Engineer: The target is the ribosome maturation factor RimM from Bacillota: MFDYITVGEITATFGVRGEVKVIPYTDFPERFEKTRKFFLNKDGLLREVWIERAAIREKDVILKIKGIDTPEEAAEYRRALLQIPPDEVWPLPPDSYYRFQIIGLTVTTADGVALGRVADILETGSNDVYVVRDNEKREYLIPALKDVIKDIDLEKGLMVIQPLPGLLEE

The starting design is a 70-residue minibinder: RRRGYTPEELRRDAFGYLRVLAELRGPAEEVLEDLIIVLERMIEEGAEPEDVARLARELGEEYARILAAR

Predicted starting complex, target first:
Amino acid sequence: MFDYITVGEITATFGVRGEVKVIPYTDFPERFEKTRKFFLNKDGLLREVWIERAAIREKDVILKIKGIDTPEEAAEYRRALLQIPPDEVWPLPPDSYYRFQIIGLTVTTADGVALGRVADILETGSNDVYVVRDNEKREYLIPALKDVIKDIDLEKGLMVIQPLPGLLEE
Amino acid sequence: RRRGYTPEELRRDAFGYLRVLAELRGPAEEVLEDLIIVLERMIEEGAEPEDVARLARELGEEYARILAAR
């Protein structure tokens, strides 16, 4: 949980005063109206930047970045990524979580039996499946169902499950 | 003191912008839509509508030449 989170990519210049077009990588593009500071990542080089204004459009976001004032300057940042620290992500509704919040959680049963840590999430058309791996490399496939996932405590780094019959017999 | 644009400033800024947009080789429809929005903002910022209308025609002609040369 150390990497910055990408929330958008600069795709083009806009206007005569150095604005940029950004394709959002977040489901919550309204963050660009509230977040003033981002990190620009161009080819692995990270630069702190400040947003003067944002305009959310149907297909993209138009940003004015402080200190980028001409189309030529803005064009130099084509393909640059806009990033934020993980602790600044947009809040999800209750009981919804980003992938990075779930990976690495310690998983126990409601009875206190430790199963390991979440190593991966398998995305399906209906419910996700958490891959939980222990120190002996055994894997448990835990469906993300309301009856199975009893609690997630991000501050403690803990996921509590109630396993389905037979899930843990191995 | 000074408000708005001189005709020289309009031409410099607008053609500079078009040159950068054309080098990106995006869809022509998007280029034209963005140009229209930017020209409207120039009027809101004090450019004379007549100067902008003439500029719009010149920009359209230049963009057409750029596309044709590809």

How does it sit?

Analyst: It has no reliable placement on RimM. All structures and binding effects discussed here are inferred by computation, not observed.

Engineer: The first round changes the binder's E to R at position 45, in helix 2. What happens?

Analyst: E45 has no assignable partners, and reversing its charge is predicted to impair binding. The pose stays uncertain, so contacts offer no explanation.

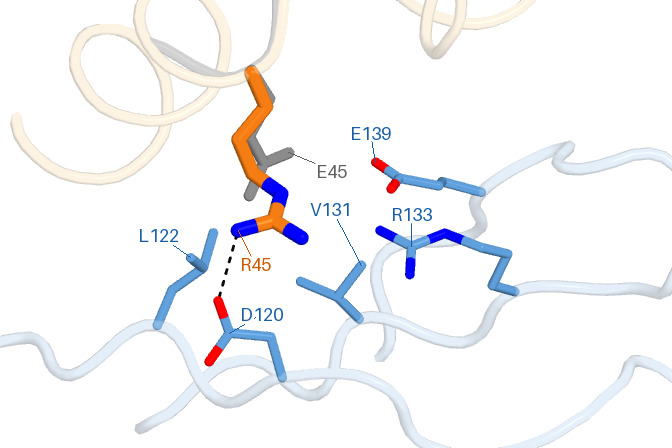
E to R at position 45, old side chain gray and new orange, with target residues including D120, R133 and E139 in blue. These views use one predicted model apiece and draw its polar contacts as dashes; the text counts only contacts that most of the models share.

Engineer: And Y to L at position 17, in helix 1?

Analyst: The tyrosine's contacts are also unknown. The substitution is expected to hurt, and the binder remains unplaced.

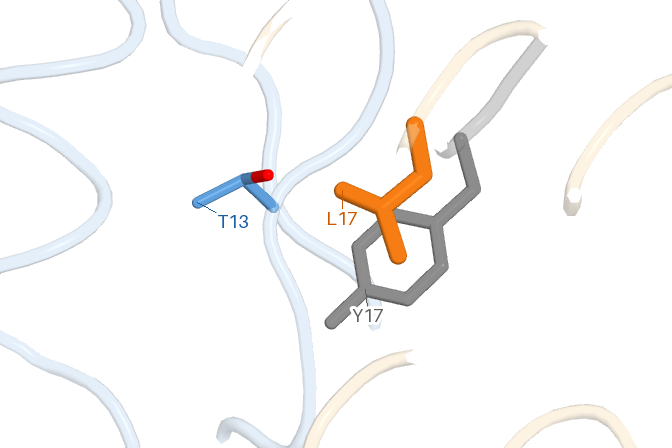
Y to L at position 17, with target T13.

Engineer: What about R to H at position 41, in helix 2?

Analyst: That is predicted to be deleterious. Neither version has a dependable pose to show why.

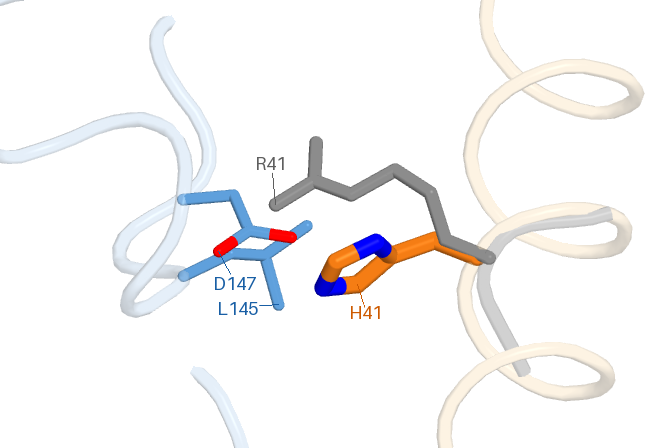
R to H at position 41, with target L145 and D147.

Engineer: L to A at position 10, in helix 1?

Analyst: This variant is predicted to bind more weakly, again without interpretable contacts. The starting sequence remains the best design so far.

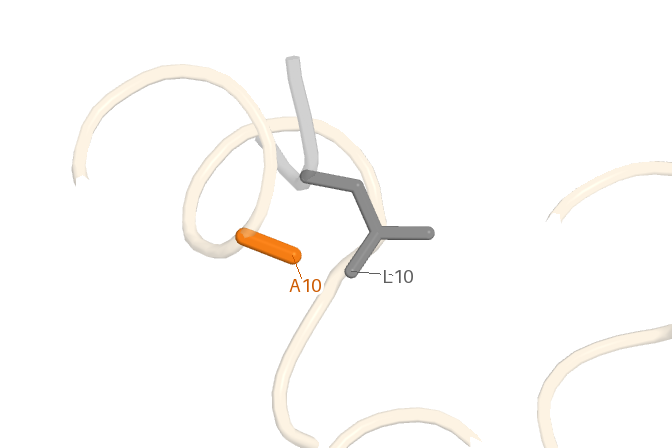
L to A at position 10, with no target residue nearby.

Engineer: E to R at position 61, in helix 3?

Analyst: E61 has no known partner. The substitution is predicted to improve binding and is carried forward. The binder now adopts a defined pose, yet R61 makes no consistent contact with RimM, so the benefit may be indirect.

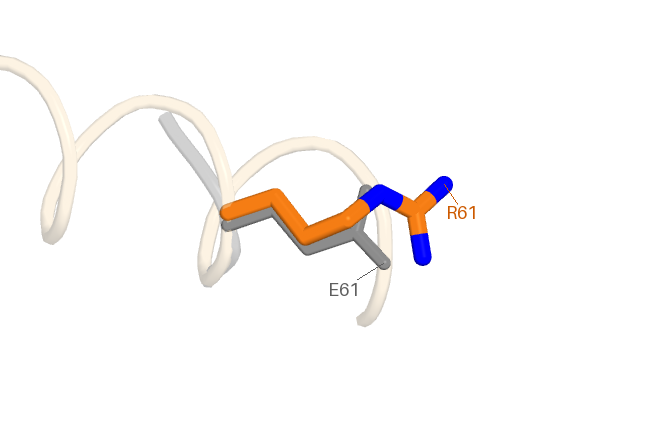
E to R at position 61, with no target residue close enough to draw.

Engineer: On that background, what does Y to K at position 5 do?

Analyst: Y5, in a loop, hydrogen-bonds to target R17. Replacing it is predicted to impair binding severely. The pose becomes uncertain, plausibly because lysine loses that bond and brings a positive charge toward the arginine.

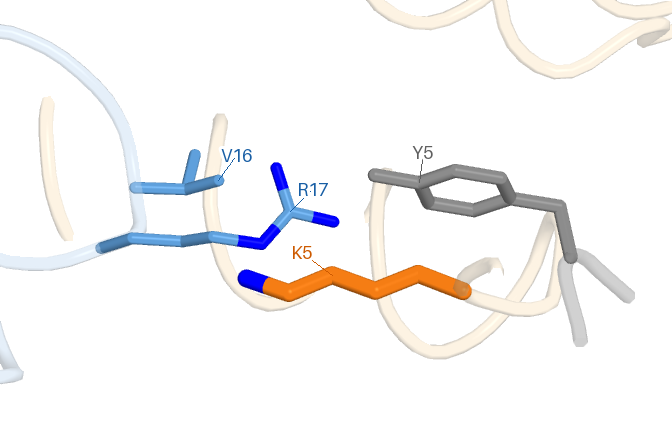
Y to K at position 5, with target V16 and R17.

Engineer: D to R at position 34, in helix 2?

Analyst: D34 rests against target F14 and forms salt bridges with target K21 and R57. The substitution is expected to hurt badly. No reliable pose survives, probably because those two positive groups need a negative partner.

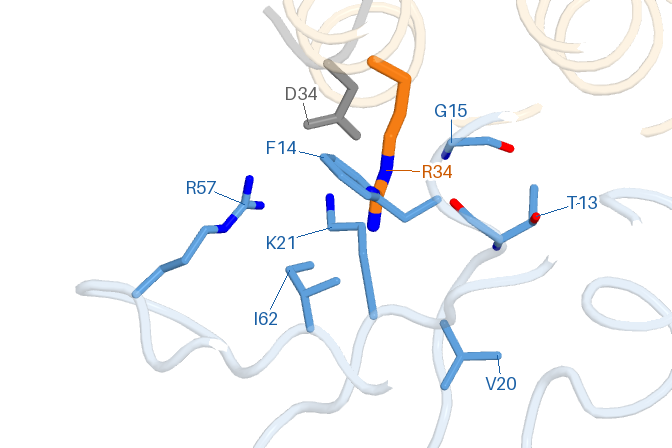
D to R at position 34, with target residues including F14, K21 and R57.

Engineer: How about Y to T at position 17?

Analyst: In the best design so far, Y17 lies against target F14, G15, V16 and P71 and hydrogen-bonds to the G15 backbone. Threonine is predicted to be strongly deleterious. The placement is lost, and such a short side chain likely cannot both cover the patch and reach the backbone.

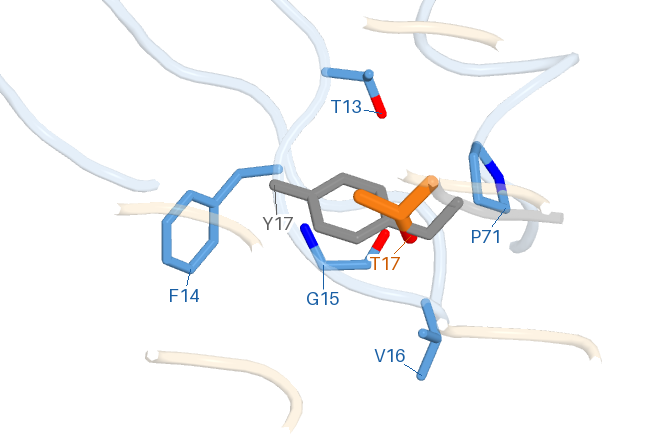
Y to T at position 17, with target T13, F14, G15, V16 and P71.

Engineer: V to Y at position 20, in helix 1?

Analyst: V20 nestles against target P71 and E72. The substitution is predicted to be neutral, so valine stays. Tyrosine instead touches target T13, hydrogen-bonding to its side chain and backbone. Meanwhile, binder Y17 loses target P71, binder L24 loses target A12, binder R19 loses its salt bridge to target E72, and binder R3 nears the similarly charged target R17. Gains and losses appear to cancel.

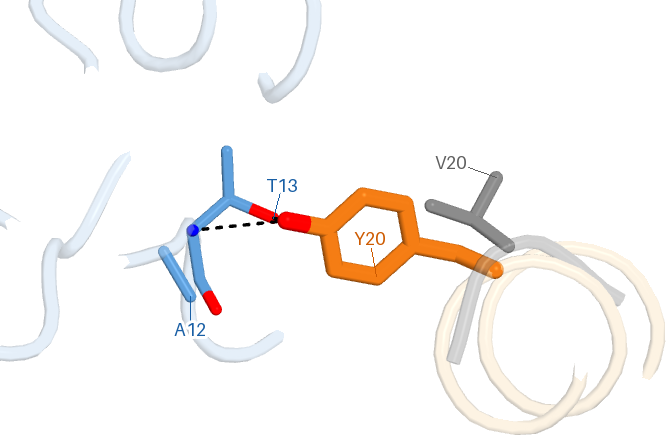
V to Y at position 20, with target A12 and T13.

Engineer: E to D at position 45?

Analyst: E45 now forms a salt bridge with target R17. The variant is predicted to bind far more weakly, and it has no clear pose. The charge is unchanged, which suggests that glutamate's extra reach matters.

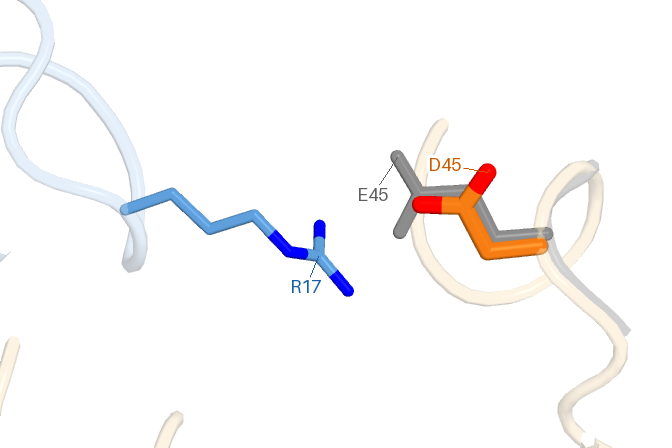
E to D at position 45, with target R17.

Engineer: And D to Q at position 34?

Analyst: This replaces the aspartate bridging target K21 and R57, and is predicted to impair binding greatly. The pose is again unresolved. Since a neutral amide and arginine both fare poorly, losing the negative charge is the likely common cause.

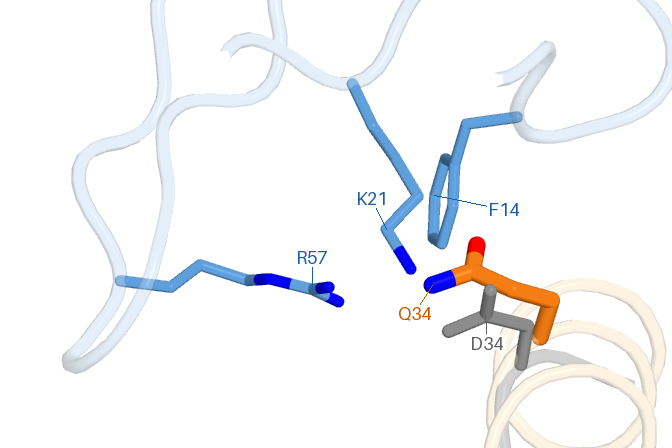
D to Q at position 34, with target F14, K21 and R57.

Engineer: What does the round with A to L at position 14 show?

Analyst: A14, in helix 1, only grazes target V16. Leucine is predicted to be beneficial and joins R61 in the best design so far. It too just brushes V16, and binder R19 loses its salt bridge to target E72, so the contacts do not explain the gain.

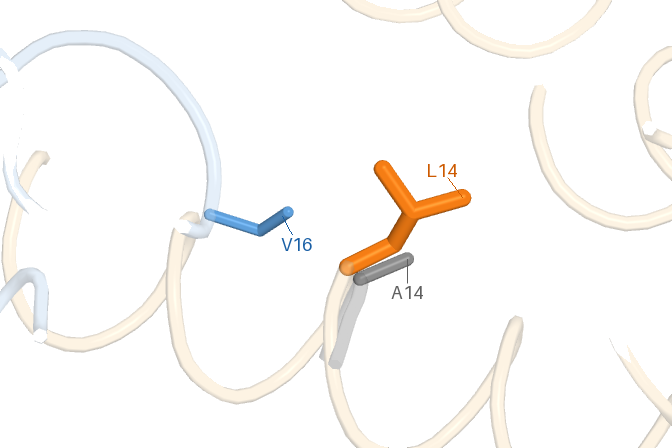
A to L at position 14, with target V16.

Engineer: I to W at position 37, in helix 2?

Analyst: I37 leans on target F14. The substitution is expected to hurt. Tryptophan keeps F14 and adds target A55 and R57, but binder Y17 loses target T13 and P71, and binder V20 also loses P71. The bulky ring may shift helix 1 out of place.

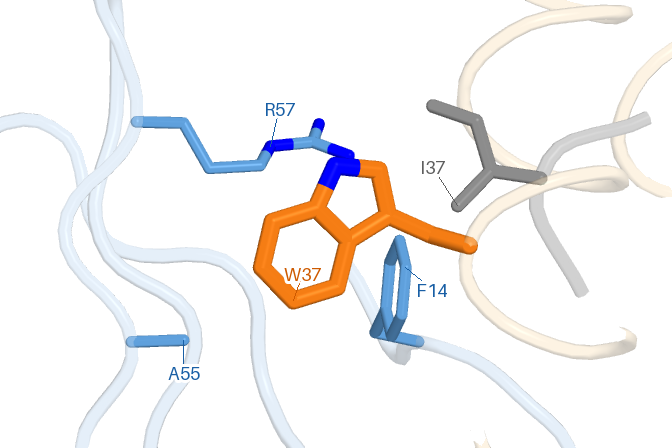
I to W at position 37, with target F14, A55 and R57.

Engineer: V to A at position 20?

Analyst: Trimming the valine that meets target P71 and E72 is predicted to impair binding. Alanine makes no lasting contact, a loss that seems to outweigh binder R41 moving away from the positive target R17. Given the tyrosine result, this position probably needs enough bulk to reach RimM.

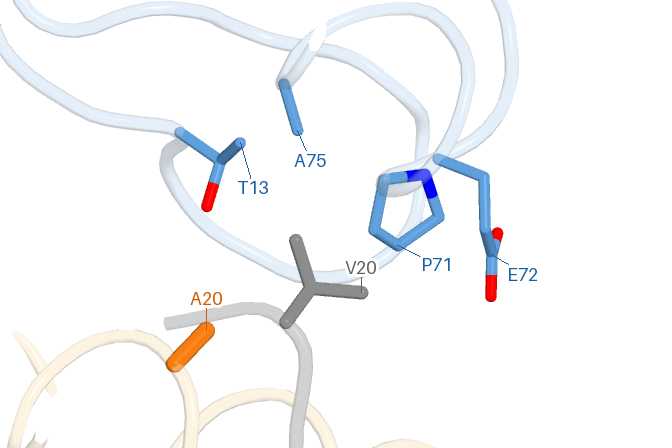
V to A at position 20, with target T13, P71, E72 and A75.

Engineer: L to E at position 24, in helix 1?

Analyst: L24 sits against target A12 and R78. The variant is predicted to bind much more tightly and becomes the best design so far. Glutamate keeps both contacts and adds target T13, hydrogen-bonding to its backbone and side chain. Binder R19 regains its bridge to target E72, and binder R41 no longer lies near target R17. The carboxylate likely satisfies polar groups that leucine cannot.

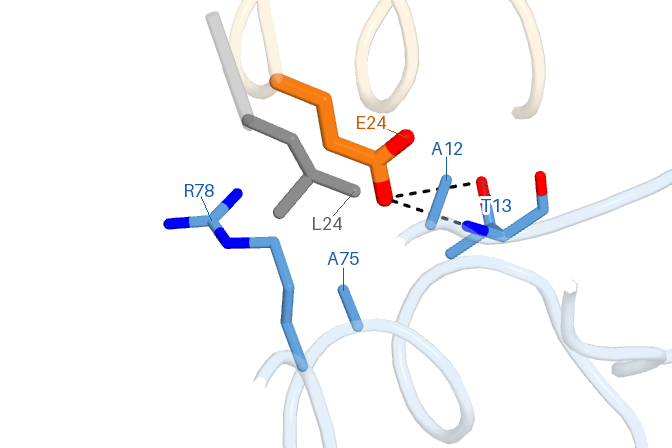
L to E at position 24, with target A12, T13, A75 and R78.

Engineer: And E to N at position 24?

Analyst: Giving up the glutamate that engages target A12, T13 and R78 is predicted to be highly deleterious. Asparagine touches and hydrogen-bonds to R78 alone, and binder E30 loses its salt bridge to target K21. Like leucine, asparagine misses the T13 bonds, which supports their importance.

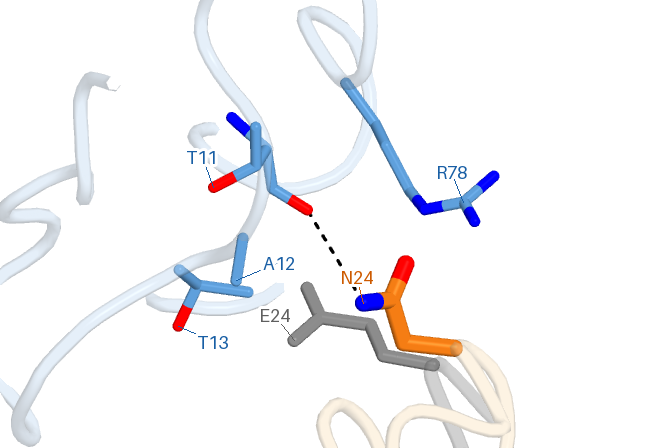
E to N at position 24, with target T11, A12, T13 and R78.

Engineer: Which design is best overall?

Analyst: The one combining E to R at position 61, A to L at position 14 and L to E at position 24. It has a confidently modelled interface and is predicted to bind far more tightly than the start. Its sequence is: RRRGYTPEELRRDLFGYLRVLAEERGPAEEVLEDLIIVLERMIEEGAEPEDVARLARELGREYARILAAR

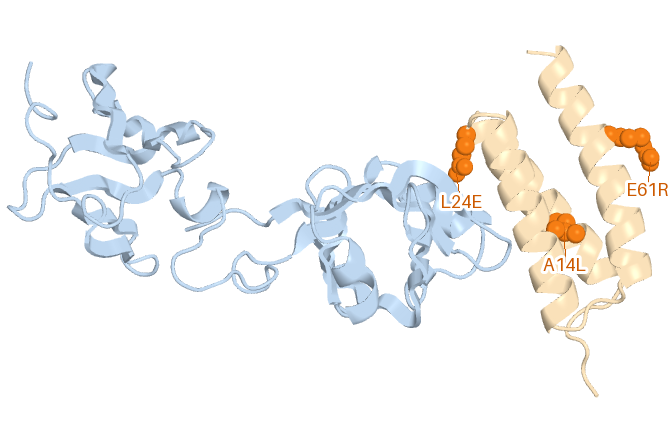
The whole final complex, target pale blue and binder pale orange, with side chains that differ from the start as orange spheres.

Engineer: What does this target want from a binder?

Analyst: The predictions favor a nonpolar center over target F14, G15, V16 and P71. The binder supplies it through Y17, whose ring covers the patch, with medium-sized V20, I37, V38 and M42. Around that center, they favor acids of the right reach: binder E24 for target T13, E30 for target K21, D34 for target K21 and R57, and E45, alongside Y5, for target R17. Binder R19 and R41 pair with target E72 and E19, respectively. Binder L14 and R61 are favored too, for reasons the contacts leave open.

The predictions argue against removing the binder's negative charge at 24 or 34, shortening the side chain at 17, 20 or 45, and placing lysine at 5. They also disfavor tryptophan at 37, where extra local contacts come with losses elsewhere.